Substitutions in a nanobody modelled against an Aquimarina MarR family regulator

The target was a MarR family transcriptional regulator from Aquimarina, or possibly one domain of it.

Target sequence: MNVTKKPIDLNAHALSWIGKIHYDFGFLVQKAFSDNGLDLSKEQWSVLKRLHVNDGQSQNDLAFITHRDKASMTRLVNTMESKDLVIRKNDENDKRINRIFLTDFGKQVIQKVQPIMYDLIPAVQESLSEEEIENLIQTLKKVKAKIAEMADE

Starting nanobody, numbered sequentially rather than by an antibody scheme: QVQLVESGGGSVQPGGSLRLSCVVSGYMSTLAYLGWFRQVPGKGLEWVSGIDQYLELTYYADSVKGRFTISQDNAKNTVYLQMNSLKPEDTAMYYCAALKVRYSYSNAELYWGKGTQVTVSS

All structures and effects on binding described here were predicted by computation, not measured.

The first step was D52Q, in CDR2 of the nanobody. Asp52 had hydrogen-bonded to target Gln114 and Tyr118 and also lay against that tyrosine. The substitution was predicted to be strongly deleterious and was not kept. No reliable complex was obtained, suggesting that these hydrogen bonds depended on the short reach or the charge of aspartate.

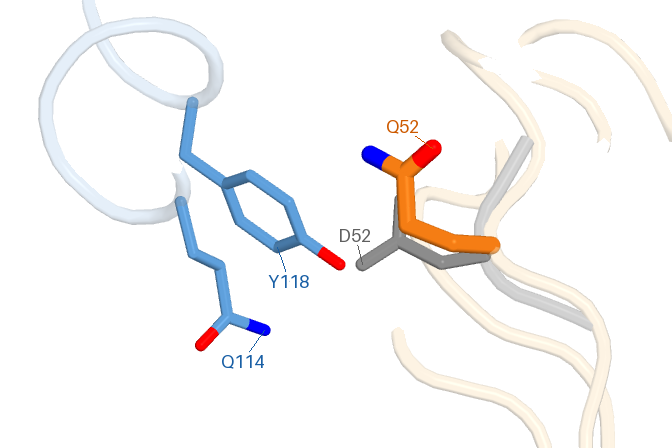
D52Q laid onto the earlier design's pose near Gln114 and Tyr118, with the old side chain gray, the new one orange and target residues blue. These views use one predicted model apiece and draw its polar contacts as dashes; some don't hold up in repeat predictions, and the text doesn't count them.

The next step combined Y54K, L57I and Y59L in CDR2. Tyr54 had rested against target Tyr118, Ile121 and Pro122, Leu57 against Lys49 and His52, and Tyr59 against His52. This variant ranked far lower than the working design, which was still the starting sequence. Its placement on the target was uncertain. Removing aromatic rings and putting a charge beside a largely nonpolar patch were plausible causes, although the substitutions could not be judged separately.

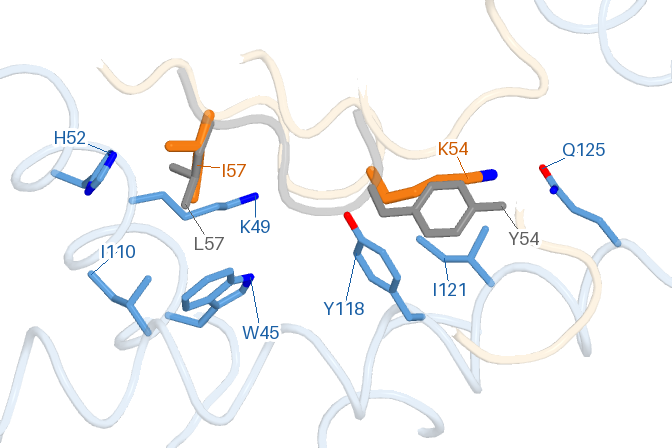
Y54K and L57I laid onto the earlier design's pose, with target residues including Lys49, His52, Tyr118 and Ile121.

T58N in CDR2 was then paired with L99V and V101P in CDR3. Thr58 had made a backbone hydrogen bond to target His52, Leu99 had grazed Tyr118, and Val101 had contacted Tyr118 and Pro122. The design was predicted to bind worse and was set aside. Each new residue kept its predecessor's partners, so the contacts did not explain the decline. Proline may have constrained the loop unfavorably.

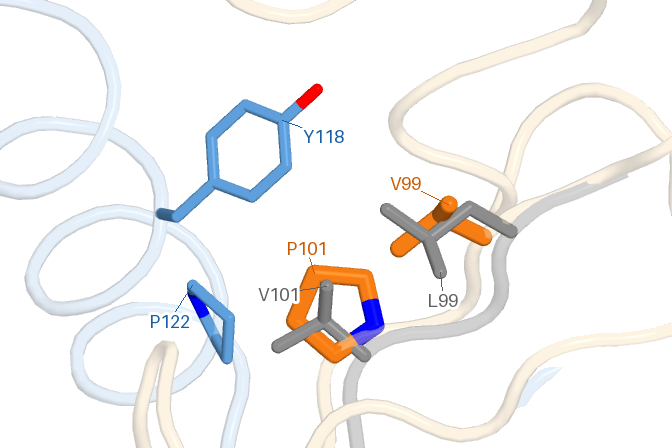
V101P and L99V with target Tyr118 and Pro122.

Step 4 introduced Y27L, T58Q and K100G. In CDR1, Tyr27 had lain along target Glu130, Glu131 and Glu134, while Thr58 had bonded to His52 through the backbone and Lys100 in CDR3 had formed a salt bridge with Glu130. The combination was predicted to be strongly deleterious. It gave no dependable binding geometry. Glycine cannot form a salt bridge and leucine offers less surface than tyrosine, so the hold on this acidic helix probably suffered.

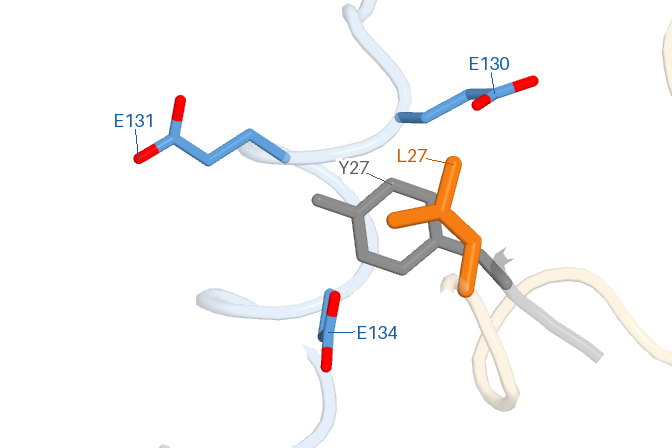
Y27L with target Glu130, Glu131 and Glu134.

S29D changed a CDR1 serine that had hydrogen-bonded to target Glu134. The variant ranked far lower, and the working design kept Ser29. The nanobody could no longer be positioned with confidence. A likely reason was that a hydroxyl able to donate a hydrogen bond had given way to a carboxylate that would repel the glutamate.

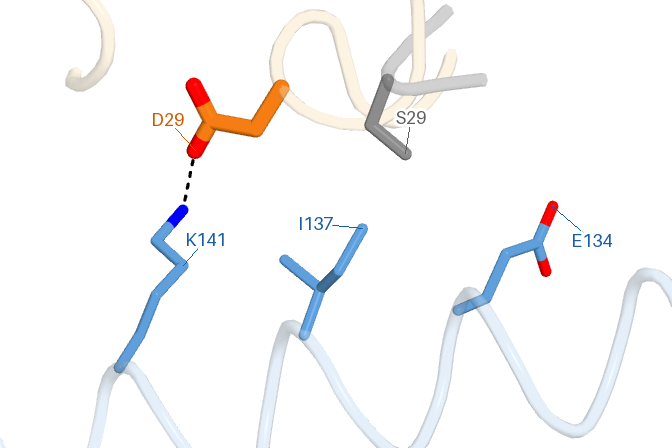
S29D with target Glu134, Ile137 and Lys141.

The following step, T30Y, replaced the neighboring CDR1 threonine, which had sat against target Glu130 and Ile133. Predicted binding was worse. Tyr30 reached the same partners, but the salt bridge between nanobody Glu56 and target Lys49 disappeared. The larger ring may have shifted the nanobody enough to disturb CDR2.

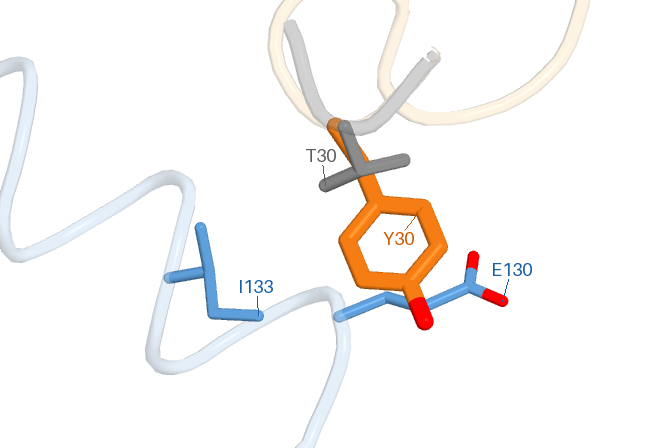
T30Y with target Glu130 and Ile133.

T30P revisited the same threonine and its contacts with target Glu130 and Ile133. This substitution was predicted to be strongly deleterious, so Thr30 remained. No trustworthy pose emerged. Proline restricts the backbone and lacks an amide hydrogen, and it may have distorted CDR1. With both a large and a rigid replacement faring poorly, the site appeared to depend on a close fit.

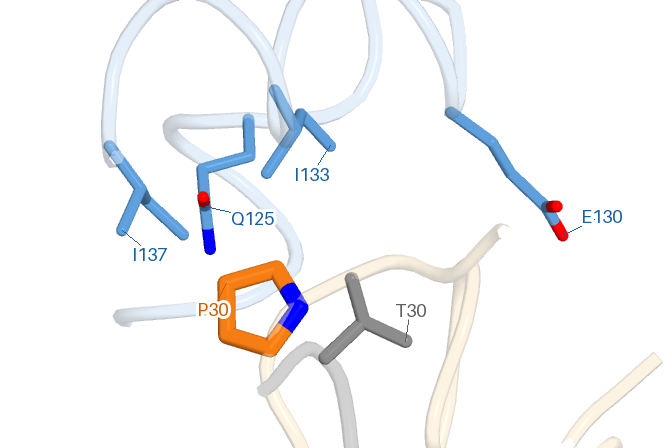
T30P with target Gln125, Glu130, Ile133 and Ile137.

In step 8, L99T altered a CDR3 leucine that had made only marginal contact with target Tyr118. The design ranked far below the working design. Its complex could not be modelled reliably, an effect too large for so slight a contact to explain. Leu99 may have supported the loop's shape in a way that shorter, beta-branched residues, including the earlier valine, could not.

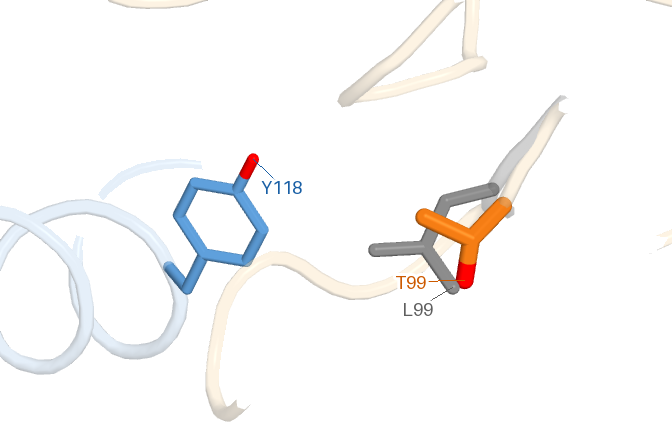
L99T laid onto the earlier design's pose, with target Tyr118.

Y54W, K100R and V101W were tested together. Tyr54 had covered target Tyr118, Ile121 and Pro122, Lys100 had paired with Glu130, and Val101 had adjoined Tyr118 and Pro122. The variant was predicted to bind much worse and was discarded. Its position on the target was unresolved. Arginine preserved the positive charge, so crowding by two tryptophans at the same helix face was a reasonable, unproven explanation.

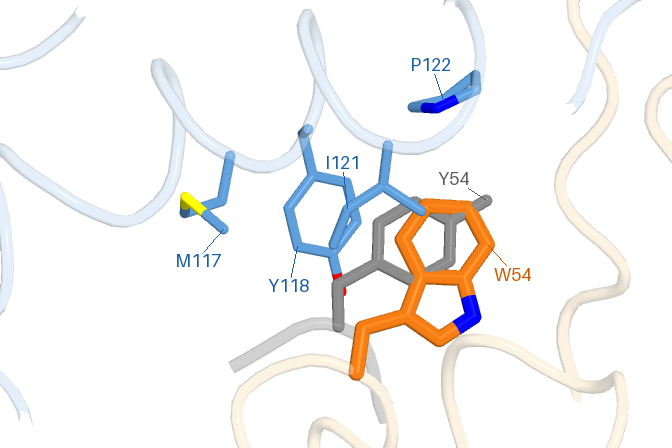
Y54W with target Met117, Tyr118, Ile121 and Pro122.

Step 10 comprised L55V, L99I and R102G. Leu55 in CDR2 had nestled among target Trp45, Val113, Gln114 and Met117, whereas in CDR3 Leu99 had only brushed Tyr118 and Arg102 had only brushed Pro122. The result ranked lower. Val55 retained the same neighbors and Gly102 stayed marginally in touch with Pro122, but Ile99 had no consistent target contact. Valine may have filled the hydrophobic site less completely, and beta-branching at position 99 may again have contributed.

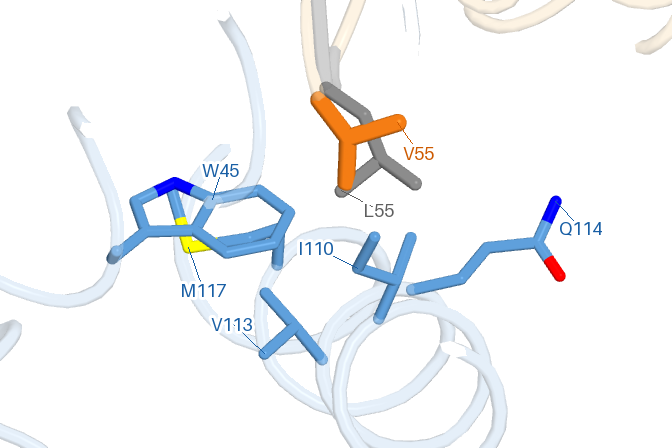
L55V with target Trp45, Ile110, Val113, Gln114 and Met117.

Y27H, T30R and V101I came next. Tyr27 had contacted target Glu130, Glu131 and Glu134, Thr30 had met Glu130 and Ile133, and Val101 had met Tyr118 and Pro122. Together they were predicted to be strongly deleterious. The model gave no credible arrangement of the two proteins. Although arginine might complement nearby glutamates, its bulk may have been unsuitable at position 30, as tyrosine's seemed to be. Its share of the effect was unknown.

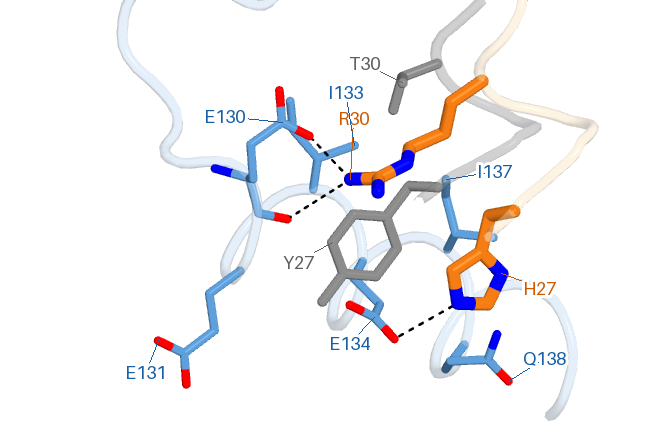
T30R and Y27H with target residues including Glu130, Glu131, Ile133 and Glu134.

Step 12 brought together S29T, Y54W and L55F. Ser29 had hydrogen-bonded to target Glu134, Tyr54 had lain over Tyr118, Ile121 and Pro122, and Leu55 had occupied the site formed by Trp45, Val113, Gln114 and Met117. Predicted binding was much worse, leaving the starting sequence as the working design. The pose was again unreliable. Each replacement was similar in chemistry but larger, which suggested little spare room at one or more of these sites.

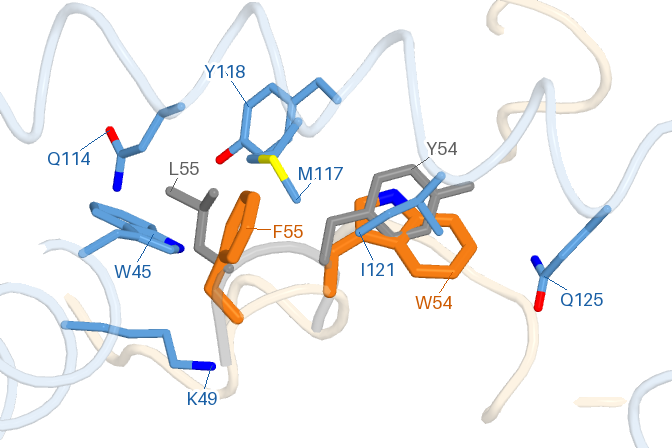
L55F and Y54W with target residues including Trp45, Gln114, Met117, Tyr118 and Ile121.

Q53N shortened a CDR2 glutamine that had made no persistent contact with the target. The substitution was predicted to be beneficial, and the variant became the working design. Asn53 also stayed clear of the target, so direct contacts did not account for the gain. Lying between Asp52 and Tyr54, it may have favored a loop conformation that presented those residues well.

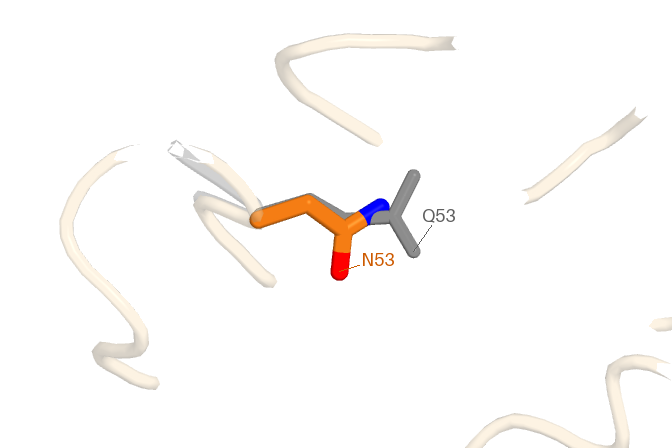
Q53N, with no target residue close enough to be drawn.

On this background, Y105L replaced a CDR3 tyrosine that lay against target Pro115 and Tyr118 and made a backbone hydrogen bond to Asp119. The change was predicted to be neutral and was not adopted. Leu105 preserved all of these interactions, and nanobody Tyr103 gained a contact with target Glu126. An aliphatic side chain apparently served as well as the ring.

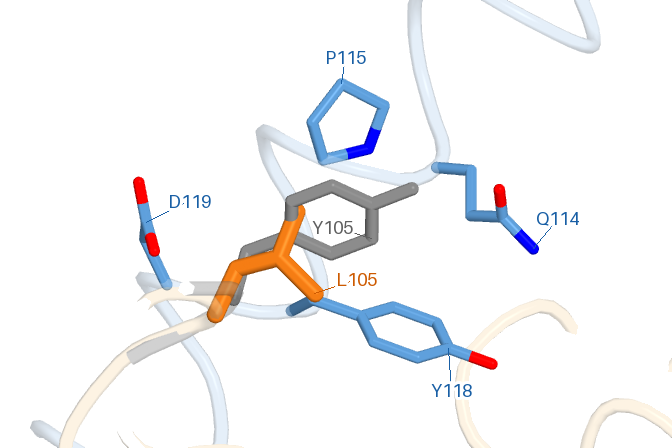
Y105L with target Gln114, Pro115, Tyr118 and Asp119.

R102K exchanged one basic residue for another in CDR3, where Arg102 had only skimmed target Pro122. The variant ranked about level with the working design, which retained arginine. Lys102 made the same faint contact, consistent with a side chain that contributed little to the interface in this pose.

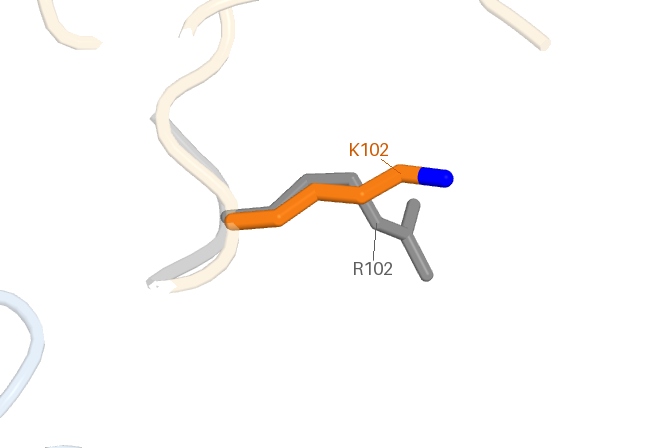
R102K, with no target residue close enough to be drawn.

Step 16 combined T58I, S104G and Y105L. Thr58 had bonded to target His52 through the backbone, Ser104 had lightly contacted Tyr118 and Asp119, and Tyr105 had rested on Pro115 and Tyr118 with a backbone hydrogen bond to Asp119. The variant was predicted to bind better and became the working design, carrying all three substitutions along with Asn53.

Ile58 and Leu105 kept the earlier interactions, and Gly104 added Pro122 to its light contacts. Nanobody Val101 lost touch with target Pro122, while Arg102 formed new hydrogen bonds to the backbone of target Gln125 and Leu128. Glycine may have let CDR3 settle so that the arginine could reach the end of that helix. Y105L alone had been predicted to be neutral, but the gain could not be assigned to any one substitution.

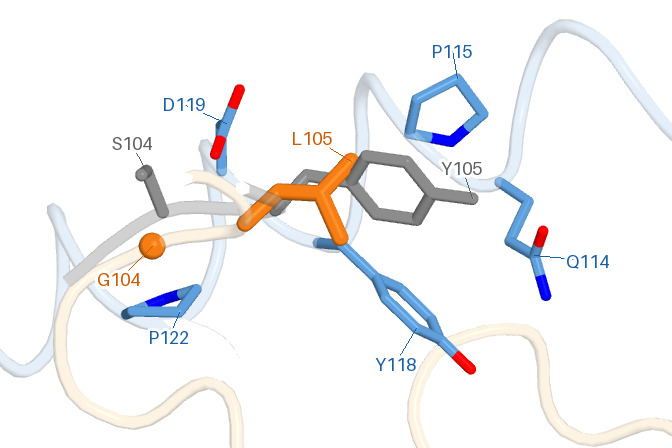
Y105L and S104G with target Gln114, Pro115, Tyr118, Asp119 and Pro122.

T30I, R102E and L110I were then made together. Thr30 had adjoined target Glu130 and Ile133, Arg102 had bonded to the backbone of Gln125 and Leu128, and Leu110 in CDR3 had no regular target contact. The design ranked far lower and was not carried forward. Ile30 kept the threonine's partners and Ile110 remained off the interface, but Glu102 merely grazed Pro122, and nanobody Leu105 lost its contact with target Pro115. Glutamate cannot donate hydrogen bonds to backbone carbonyls and may have been repelled by target Glu126 and Glu130, making it a likely contributor.

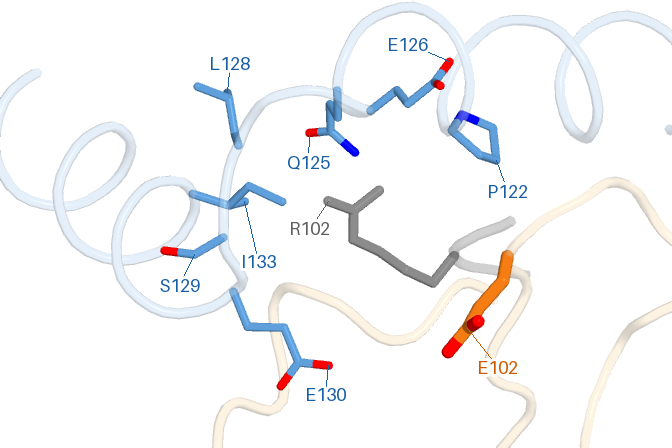
R102E with target residues including Pro122, Gln125, Glu126, Leu128 and Glu130.

The best design overall came from step 16 and carried Q53N, T58I, S104G and Y105L. It ranked far higher than the starting nanobody, and its interface was predicted with confidence.

Final sequence: QVQLVESGGGSVQPGGSLRLSCVVSGYMSTLAYLGWFRQVPGKGLEWVSGIDNYLELIYYADSVKGRFTISQDNAKNTVYLQMNSLKPEDTAMYYCAALKVRYGLSNAELYWGKGTQVTVSS

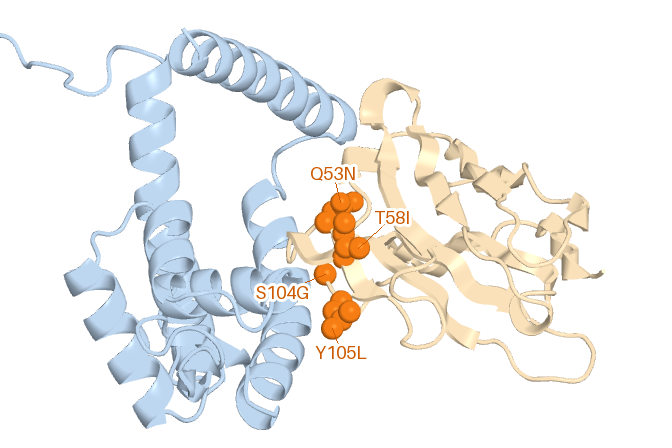
The whole final complex, with the target pale blue, the nanobody pale orange and side chains that differ from the start as orange spheres.

The predictions favored a binder that surrounded target Tyr118 with closely fitting side chains. Nanobody Asp52 supplied short-range hydrogen bonds to it and to Gln114, while Ala32, Tyr54, Leu99, Val101 and a leucine or tyrosine at 105 covered its surface. A medium-sized hydrophobic residue, Leu55, suited the site around target Trp45 and Met117. Nearby, nanobody Glu56 paired with target Lys49, and Leu57, Tyr59 and a backbone hydrogen bond at 58 engaged target His52.

At the acidic helix bearing target Glu130 and Glu134, the favored nanobody residues were an aromatic Tyr27, small hydroxyl-bearing Ser29 and Thr30, and a positively charged Lys100. Arg102 added hydrogen bonds to the adjacent target backbone in the design that also carried Gly104.

The predictions disfavored glutamine at 52, aspartate at 29, tyrosine or proline at 30, and threonine at 99. On the weaker evidence of combined substitutions, they also argued against larger aromatics at 54, 55 and 101 and a negative charge at 102. Predicted gains came from designs that left the main side-chain contacts largely intact and changed residues beside them.